Mutating a nanobody against a fungal relative of nuclear receptor 2C2-associated protein

The surface this nanobody covers is a patch of beta strands and neighboring loops, where hydrophobic side chains lie among polar groups and exposed backbone. It belongs to a Physalacriaceae protein related to nuclear receptor 2C2-associated protein, and the sequence may be a single domain of it. All structures and binding changes here are computed, with none measured in the lab.

Target sequence: MPLAGPETCWTSQQGLPQFVQLAFPATTSPQTLSITFQGGFVGTECHLQVPDEAGKWTTAQTVYPEDVNRAQEFELDPAKFHEISALKIVMVASSDFFGRITIYNIELR

Starting nanobody: EVQLVESGGGLVQAGGSLRLSCVASGIIIDKALIAWYRQPPGNERDWVATIVRRKITWADSVKGRFTVSRDNAKNTLYLQMNSLEPEDTATYYCWDILNDIWGQGTLVTVSS

Co-folded model of the target and the binder:
Amino acid sequence: MPLAGPETCWTSQQGLPQFVQLAFPATTSPQTLSITFQGGFVGTECHLQVPDEAGKWTTAQTVYPEDVNRAQEFELDPAKFHEISALKIVMVASSDFFGRITIYNIELR
Amino acid sequence: EVQLVESGGGLVQAGGSLRLSCVASGIIIDKALIAWYRQPPGNERDWVATIVRRKITWADSVKGRFTVSRDNAKNTLYLQMNSLEPEDTATYYCWDILNDIWGQGTLVTVSS
């Protein structure tokens, strides 16, 4: 999901799950996921999926963001996030009653 | 092999009820993250409900009319649909979210 500039954010429709998929031009080994939600519209249970050797999405790690406005950082398991070609963030819960989610920024470092 | 099979659809008059089943094989339904979606004729799939362990999140259009239960011995998730209206007419699908496996769907037709 591309987020850029002060005019952009991503807001989902009602319903769960919601997901964002990042594809990398070359394989990468990220160590930290940073994600900024809008408070009240936070994905409170996120399954971080990577492709296996057959290209099937497999959950490598689950994170539980808090219902806050600030950027939140999650350390990634280096055994699971080594030389990955893509990342899918599957959000299965929301702090919003109707399952809406608003993301201002996603970064991998 | 992971499979989900929906059943229980049919023709029902407005105000009626139906219970749909989602039978799983290759996974344990009690541990899976499951969503129900429906596709009205000629339209895109609409979200109905998401079941994460004990928490169920409902679409506004069905809240209060639909409920969910399980029979773990039969590896089955049920969708109980009450007070049905013609706009509930759709093919209903269960979806294993993390494995990205959909059932083949079961058709519900609600006549006035």
């Amino acid at each position: 999901m591309p987020l850029a500039g002060p005019e952009t954010c991503w807001t989902s429709q009602q319903g769960l799950p919601q997901f964002v998929q990042l594809a990398f031009p070359a394989t990468t080994s990220p160590q930290t996921l940073s994600i900024t939600f809008q408070g009240g519209f936070v994905g409170t249970e996120c399954h971080l999926q990577v492709p296996d050797e057959a290209g099937k999405w497999t959950t490598a790690q689950t994170v539980y963001p808090e219902d806050v406005n600030r950027a939140q950082e999650f350390e990634l398991d280096p055994a699971k996030f080594h030389e990955i070609s893509a990342l899918k963030i599957v959000m299965v819960a929301s702090s919003d009653f109707f399952g809406r989610i608003t993301i201002y920024n996603i970064e991998l470092r | 092999e992971v499979q989900l099979v929906e059943s229980g659809g049919g023709l029902v008059q407005a105000g009626g009820s139906l219970r749909l089943s989602c039978v799983a094989s290759g996974i344990i339904i009690d541990k899976a993250l499951i969503a129900w979606y429906r596709q009205p004729p000629g339209n895109e799939r609409d979200w109905v409900a998401t079941i994460v362990r004990r928490k169920i999140t409902w679409a506004d259009s069905v809240k209060g009319r639909f409920t969910v239960s399980r029979d773990n011995a039969k590896n089955t998730l049920y969708l109980q649909m009450n007070s049905l209206e013609p706009e509930d007419t759709a093919t209903y699908y269960c979806w294993d979210i993390l494995n990205d496996i959909w059932g083949q769907g079961t058709l519900v037709t609600v006549s006035s």

Numbering runs sequentially along each chain rather than by an antibody scheme. Mutations are always in the binder, and each mutant is made from and compared with the running best, initially the starting nanobody. The binder meets the target through its three variable loops, CDR1, CDR2 and CDR3, and part of its framework.

The first mutant, p.Ile56Pro + p.Leu98Asn, is predicted to bind much more weakly. Binder Ile56, in CDR2, has no consistent target contact, while Leu98, in CDR3, rests against target His47 and hydrogen-bonds through its backbone to target Gln49. The mutant cannot be placed reliably on the target. Proline may distort CDR2, or asparagine may be too polar for the strand surface.

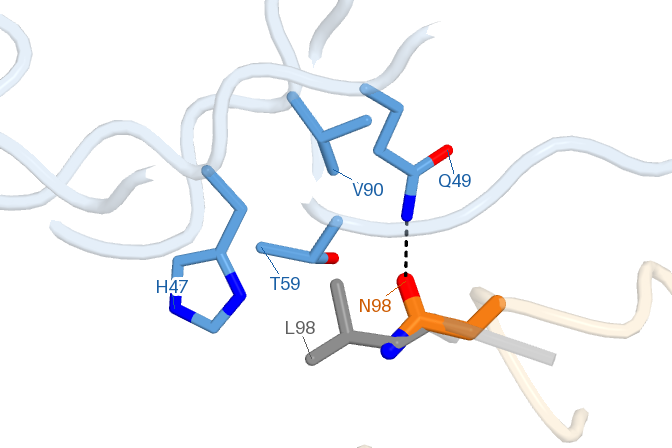
Close-up of p.Leu98Asn with target His47, Gln49, Thr59 and Val90, showing the old side chain in gray, the new one in orange and target residues in blue. These views use one predicted model apiece and draw its polar contacts as dashes; the text follows the consensus of the predictions, so the two can differ.

In CDR3, p.Ile97Thr is predicted to be very harmful. Threonine touches target Pro17 just as isoleucine does, and binder Trp47 and Leu98 even gain contacts with target Phe98 and Val90, respectively. The contacts do not explain the loss, though a smaller side chain bearing a hydroxyl may cover the nonpolar proline ring less well.

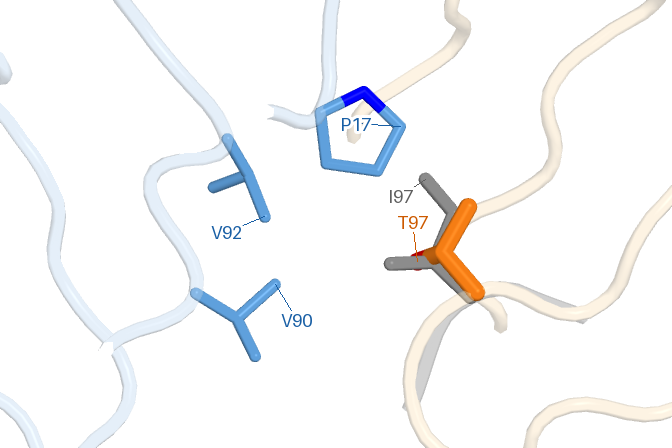
Close-up of p.Ile97Thr with target Pro17, Val90 and Val92.

The CDR2 mutation p.Val52Tyr is predicted to weaken binding greatly. Binder Val52 makes a compact hydrophobic contact with target Val92, whereas the mutant has no dependable bound position. The aromatic ring may be too large for this spot.

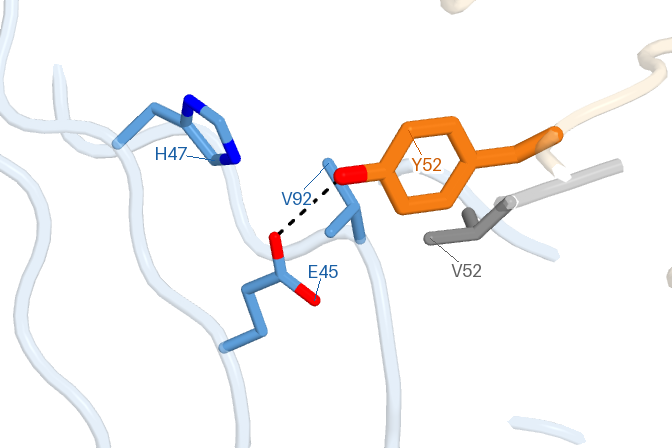
Close-up of p.Val52Tyr with target Glu45, His47 and Val92.

With p.Thr50Phe + p.Asn99Gly, predicted binding is far weaker. Binder Thr50, in CDR2, lies against target Leu16 and hydrogen-bonds to its backbone, while Asn99, in CDR3, only grazes target Lys56. The mutant's placement is uncertain. Phenylalanine may crowd the target loop, or glycine may loosen CDR3.

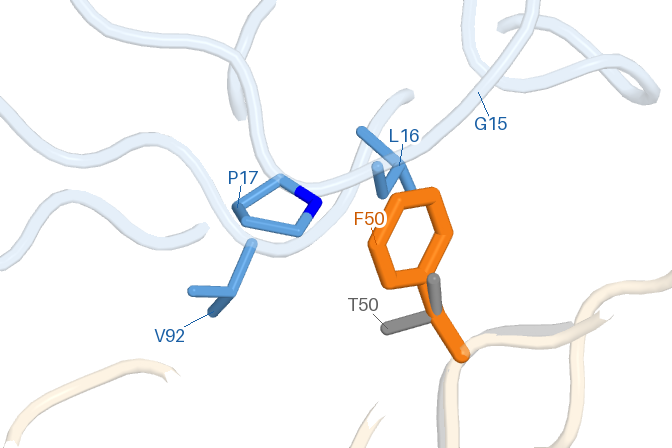
Close-up of p.Thr50Phe with target Gly15, Leu16, Pro17 and Val92, the mutant laid onto the earlier design's pose.

The mutant p.Leu33Tyr + p.Leu98Asn is predicted to bind much more weakly. Binder Leu33, in CDR1, touches target His47 and Val92, so both replaced leucines normally meet the same histidine. No reliable complex emerges. This pair shares asparagine with the first mutant, which casts suspicion on it without isolating it.

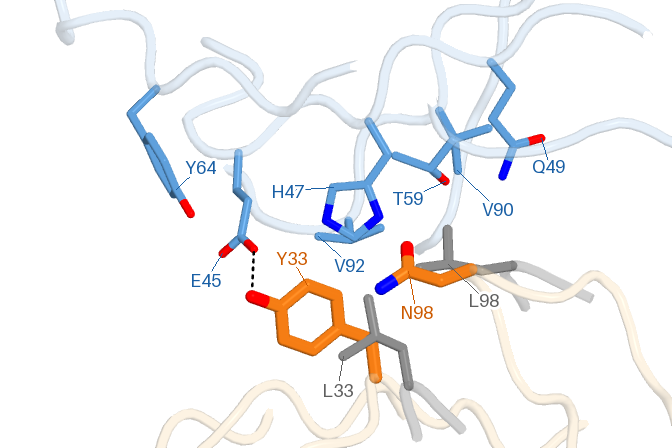
Close-up of p.Leu33Tyr + p.Leu98Asn with target residues including Glu45, His47, Gln49 and Val92.

At the same positions, p.Leu33Trp + p.Leu98Ile is predicted to be very harmful. The model cannot settle on a way to dock it. Both new side chains are hydrophobic, so the bulk of tryptophan or the altered branching of isoleucine may fit poorly around target His47.

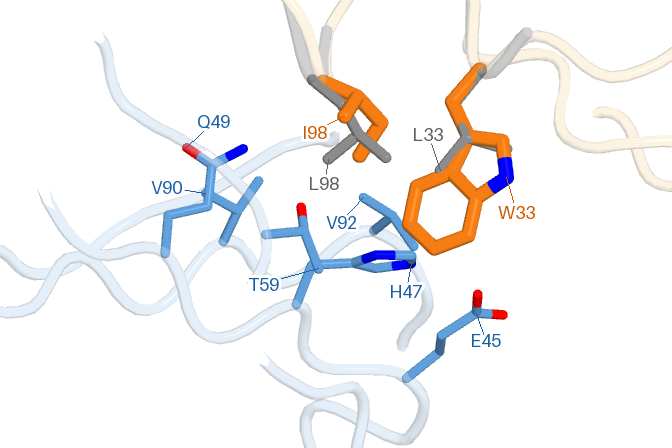
Close-up of p.Leu33Trp + p.Leu98Ile with target residues including His47, Val90 and Val92, the mutant laid onto the earlier design's pose.

For p.Val52Asp, the prediction is much weaker binding, with no trustworthy bound arrangement. Aspartate would put a negative charge against nonpolar target Val92 and near acidic target Glu45. Taken with the tyrosine result, this suggests that binder position 52 needs to be both small and hydrophobic.

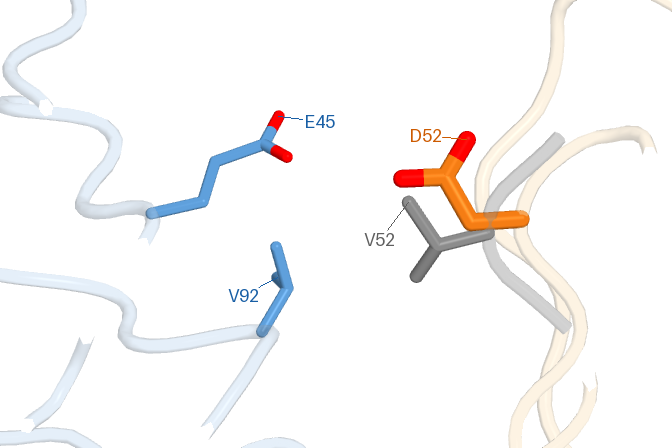
Close-up of p.Val52Asp with target Glu45 and Val92, the mutant laid onto the earlier design's pose.

On its own, p.Leu33Tyr is predicted to be harmless, leaving binding about the same. Tyrosine keeps the contacts with target His47 and Val92 and also touches and hydrogen-bonds to target Glu45. That bond may only repay the cost of taking polar groups out of water. The running best stays unchanged, and asparagine now looks the likelier cause of the loss in p.Leu33Tyr + p.Leu98Asn.

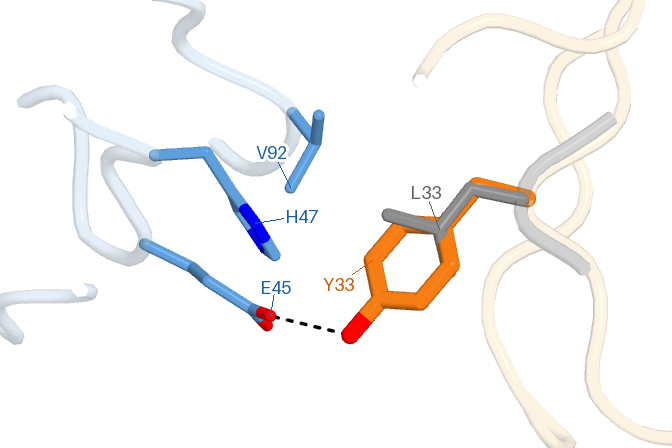
Close-up of p.Leu33Tyr with target Glu45, His47 and Val92.

The pair p.Leu33Ala + p.Lys55Tyr is predicted to bind far more weakly and has no well-defined position on the target. Alanine may be too short to reach target His47 and Val92. Binder Lys55, in CDR2, only brushes target Ser94, but losing its charge and flexibility could also contribute.

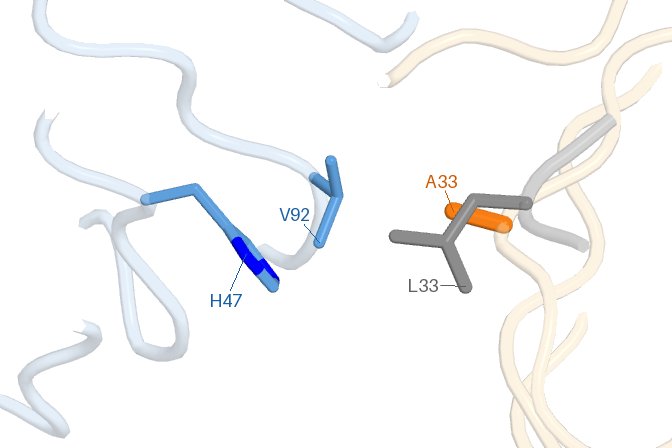
Close-up of p.Leu33Ala with target His47 and Val92.

Combining p.Leu33Thr + p.Val52Tyr is predicted to be very harmful. Both original side chains meet target Val92, and with both replaced the docking is uncertain. Tyrosine at binder position 52 is enough for a large predicted loss, so little can be learned about threonine.

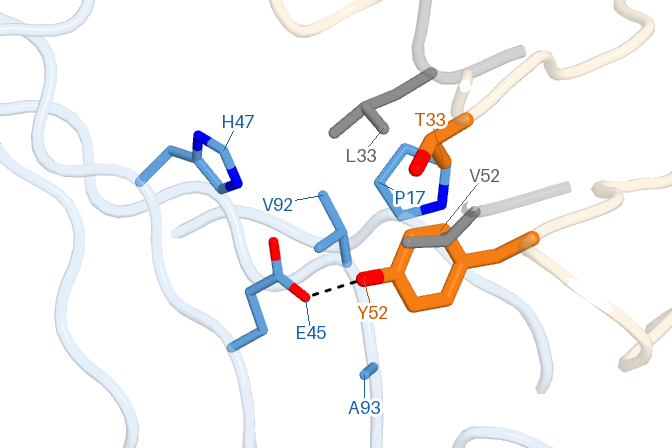
Close-up of p.Leu33Thr + p.Val52Tyr with target Pro17, Glu45, His47, Val92 and Ala93.

Within CDR3, p.Ile97Val + p.Leu98Phe is predicted to bind much more weakly. The mutant yields no convincing complex. Valine removes a carbon from the side chain facing target Pro17, and phenylalanine adds a rigid ring beside target His47, so either could spoil a close fit.

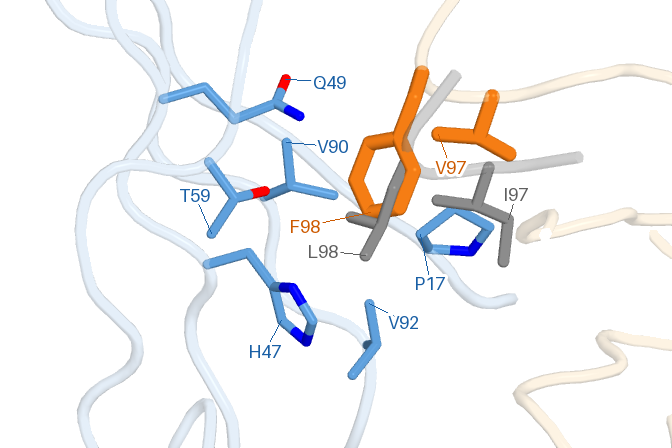
Close-up of p.Ile97Val + p.Leu98Phe with target residues including Pro17, His47 and Val90.

The mutant p.Leu33Ile is predicted to bind more tightly. Isoleucine touches the same target residues as leucine, His47 and Val92. Elsewhere, binder Trp47 and Thr57 now reach target Phe98, and the backbone of binder Asp60 hydrogen-bonds to target Gln14. Moving the side-chain branch closer to the backbone may seat the binder a little differently. This mutant becomes the running best.

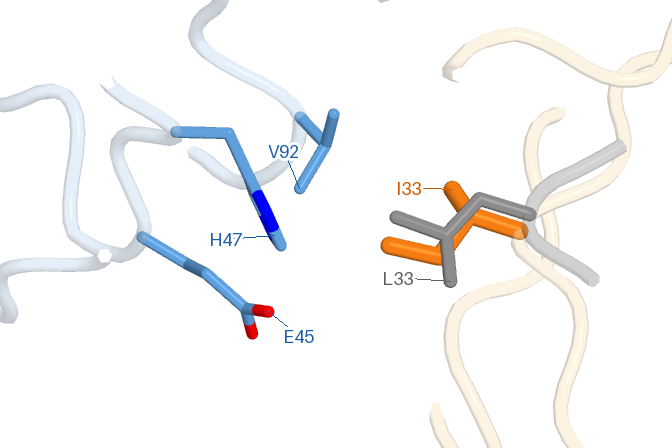
Close-up of p.Leu33Ile with target Glu45, His47 and Val92.

Adding p.Thr50Val + p.Ala59Gln in CDR2 is predicted to be helpful. Valine, similar in shape to threonine, stays against target Leu16 but cannot hydrogen-bond to its backbone. Binder Trp47 also loses its bond to that backbone, while framework Tyr37 forms one. Binder Ala59 skims target Gln14, but the glutamine has no steady partner, and the recently gained contacts of binder Thr57 and Asp60 disappear. A more hydrophobic neighbor may suit target Leu16 when another group satisfies its backbone, although neither mutation is tested alone. Both join Ile33 in the running best.

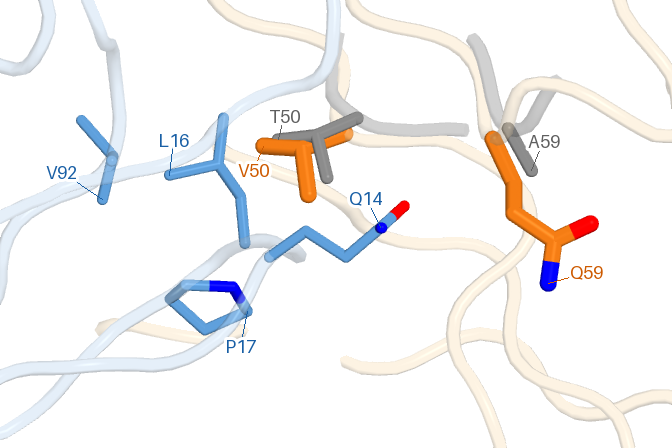
Close-up of p.Thr50Val + p.Ala59Gln with target Gln14, Leu16, Pro17 and Val92.

On this background, p.Lys55Gln + p.Ile97Leu is predicted to bind far more weakly. In the running best, binder Lys55 hydrogen-bonds to the backbone of target Ser94, and Ile97 still covers target Pro17. The mutant cannot be positioned with confidence. Neutral glutamine may be a poorer backbone partner, or leucine the wrong shape for the proline.

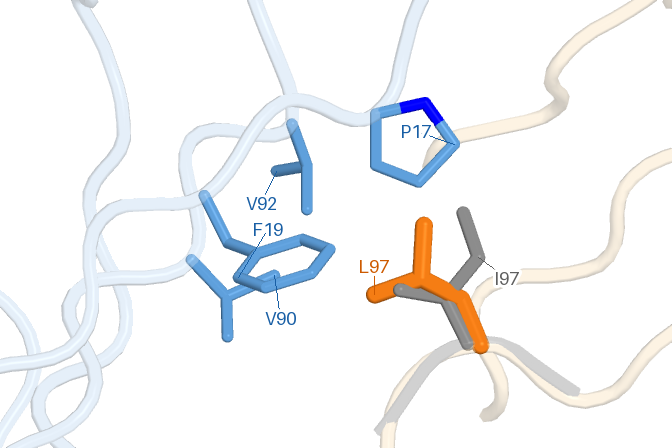
Close-up of p.Ile97Leu with target Pro17, Phe19, Val90 and Val92.

Made alone, p.Leu98Asn is predicted to be very harmful. Binder Leu98 by now touches target Val90 as well as His47. Asparagine gives up both, hydrogen-bonding to target Gln49 and, through its backbone, to target Lys88. The binder shifts, gaining contacts with target Pro17 and Val92 but losing those with target Phe98 through Trp47 and target Leu16 through Thr57. The salt bridge from binder Arg53 to target Glu45 also breaks. The leucine appears to help hold the whole interface in register.

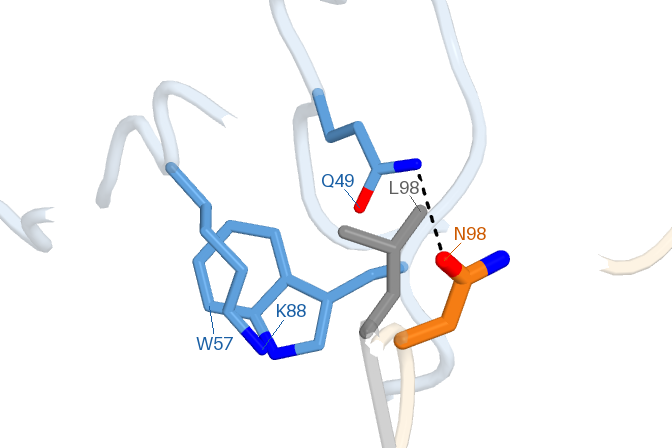
Close-up of p.Leu98Asn with target Gln49, Trp57 and Lys88, the old binder laid onto the new pose.

Much weaker binding is predicted for p.Trp95Tyr + p.Leu98Gly, whose bound position is unresolved. Binder Trp95, in CDR3, spans target Pro17 and Phe19. Tyrosine offers a smaller ring and glycine removes the leucine side chain altogether, so both plausibly reduce hydrophobic contact.

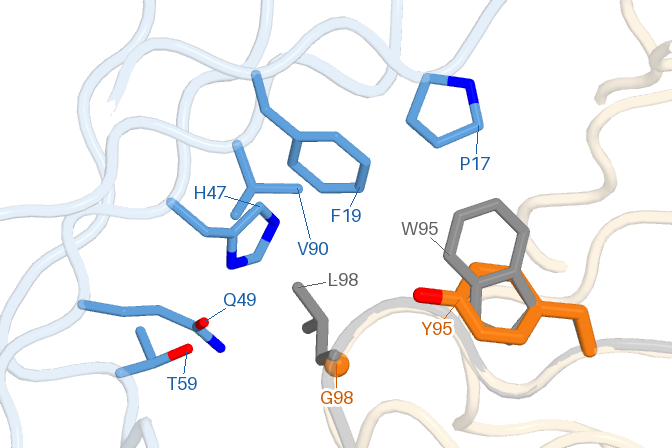
Close-up of p.Trp95Tyr + p.Leu98Gly with target residues including Pro17, Phe19, His47 and Val90, the mutant laid onto the earlier design's pose.

The reversion p.Ile33Leu is predicted to bind much more weakly. Either isomer touches target His47 and Val92, so the contacts do not account for the difference. The result does confirm the predicted preference for isoleucine, now in the presence of binder Val50 and Gln59.

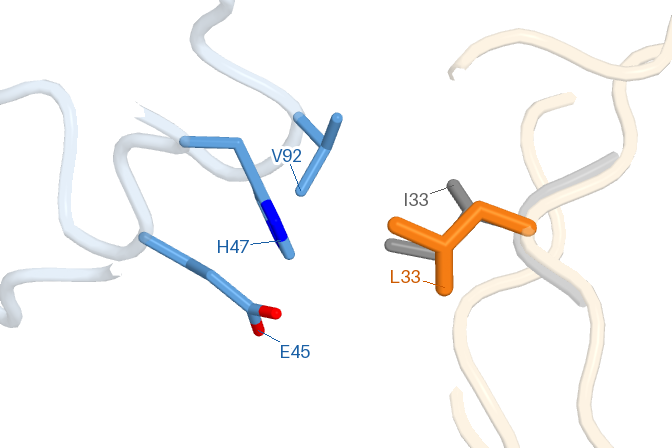
Close-up of p.Ile33Leu with target Glu45, His47 and Val92.

The mutant p.Lys55Arg + p.Leu98Gly is predicted to bind more weakly. Arginine trades the bond to target Ser94 for a salt bridge with target Glu45, which binder Arg53 loses. Glycine leaves target His47, Val90 and Gln49, and its backbone bonds to target Lys88. The binder shifts, picking up contacts with target Lys56, Val90 and Pro17 while Trp47 leaves target Phe98 and Thr57 leaves target Leu16. The resemblance to p.Leu98Asn suggests that losing leucine drives the shift, though arginine's part is not isolated.

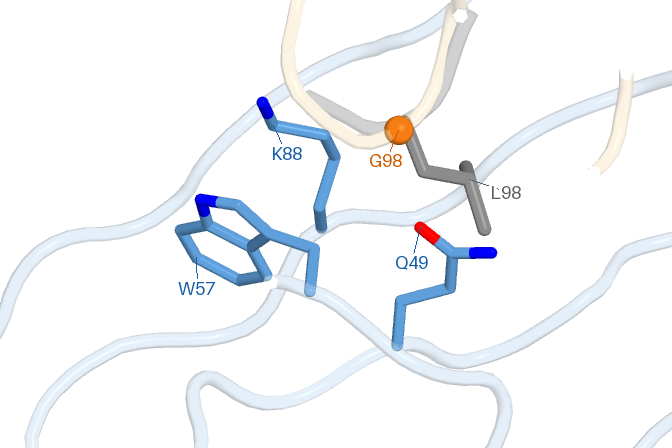
Close-up of p.Leu98Gly with target Gln49, Trp57 and Lys88, the old binder laid onto the new pose.

The conservative mutation p.Leu98Met is predicted to be very harmful, and no reliable complex results. Methionine is hydrophobic and close to leucine in size, but unbranched and more flexible. The surface at target His47 and Val90 therefore seems to select for shape as well as hydrophobicity.

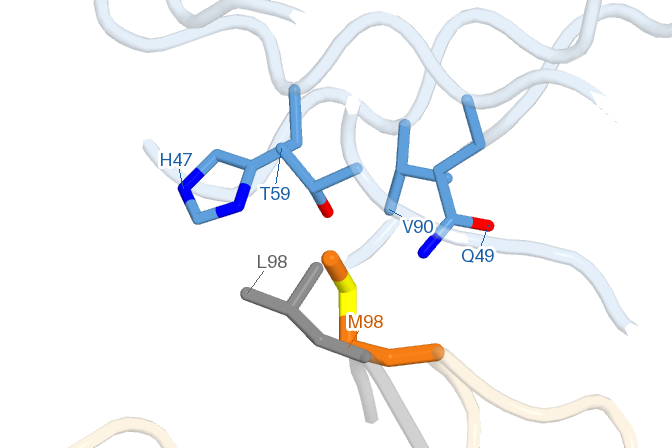
Close-up of p.Leu98Met with target His47, Gln49, Thr59 and Val90.

The best design overall is p.Leu33Ile + p.Thr50Val + p.Ala59Gln. It is predicted to bind much more tightly than the starting nanobody, and its interface is modelled with confidence.

Final nanobody: EVQLVESGGGLVQAGGSLRLSCVASGIIIDKAIIAWYRQPPGNERDWVAVIVRRKITWQDSVKGRFTVSRDNAKNTLYLQMNSLEPEDTATYYCWDILNDIWGQGTLVTVSS

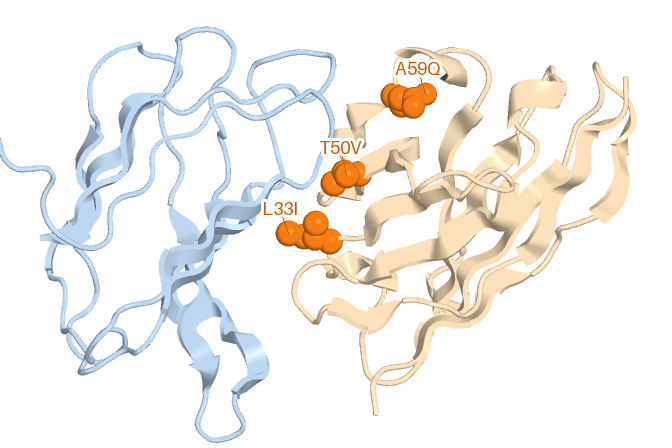
The whole final complex, with the target in pale blue, the binder in pale orange and side chains that differ from the start as orange spheres.

The predictions favor closely fitted aliphatic side chains at the center of this interface. That means isoleucine at binder position 33 against target His47 and Val92, valine at 52 against target Val92, isoleucine at 97 over target Pro17, and leucine at 98 against target His47 and Val90, with its backbone bonded to target Gln49. Valine at binder position 50 suits target Leu16, with the caveat that it is tested only alongside binder Gln59.

Around this center, the favored design keeps aromatic rings, with binder Trp95 on target Pro17 and Phe19 and binder Trp47 on target Gly15 and Phe98. Its polar links include binder Tyr37 and Lys55 to the backbones of target Leu16 and Ser94, respectively, and binder Arg53 to target Glu45. None of these residues is mutated alone, so their individual importance is less certain.

The predictions argue against bulk or negative charge at binder position 52, a small polar residue at 97, and replacing Leu98, even with methionine. They also give little reason to pursue extra hydrogen bonds for their own sake, since the fit of the hydrophobic side chains appears to matter more on this surface.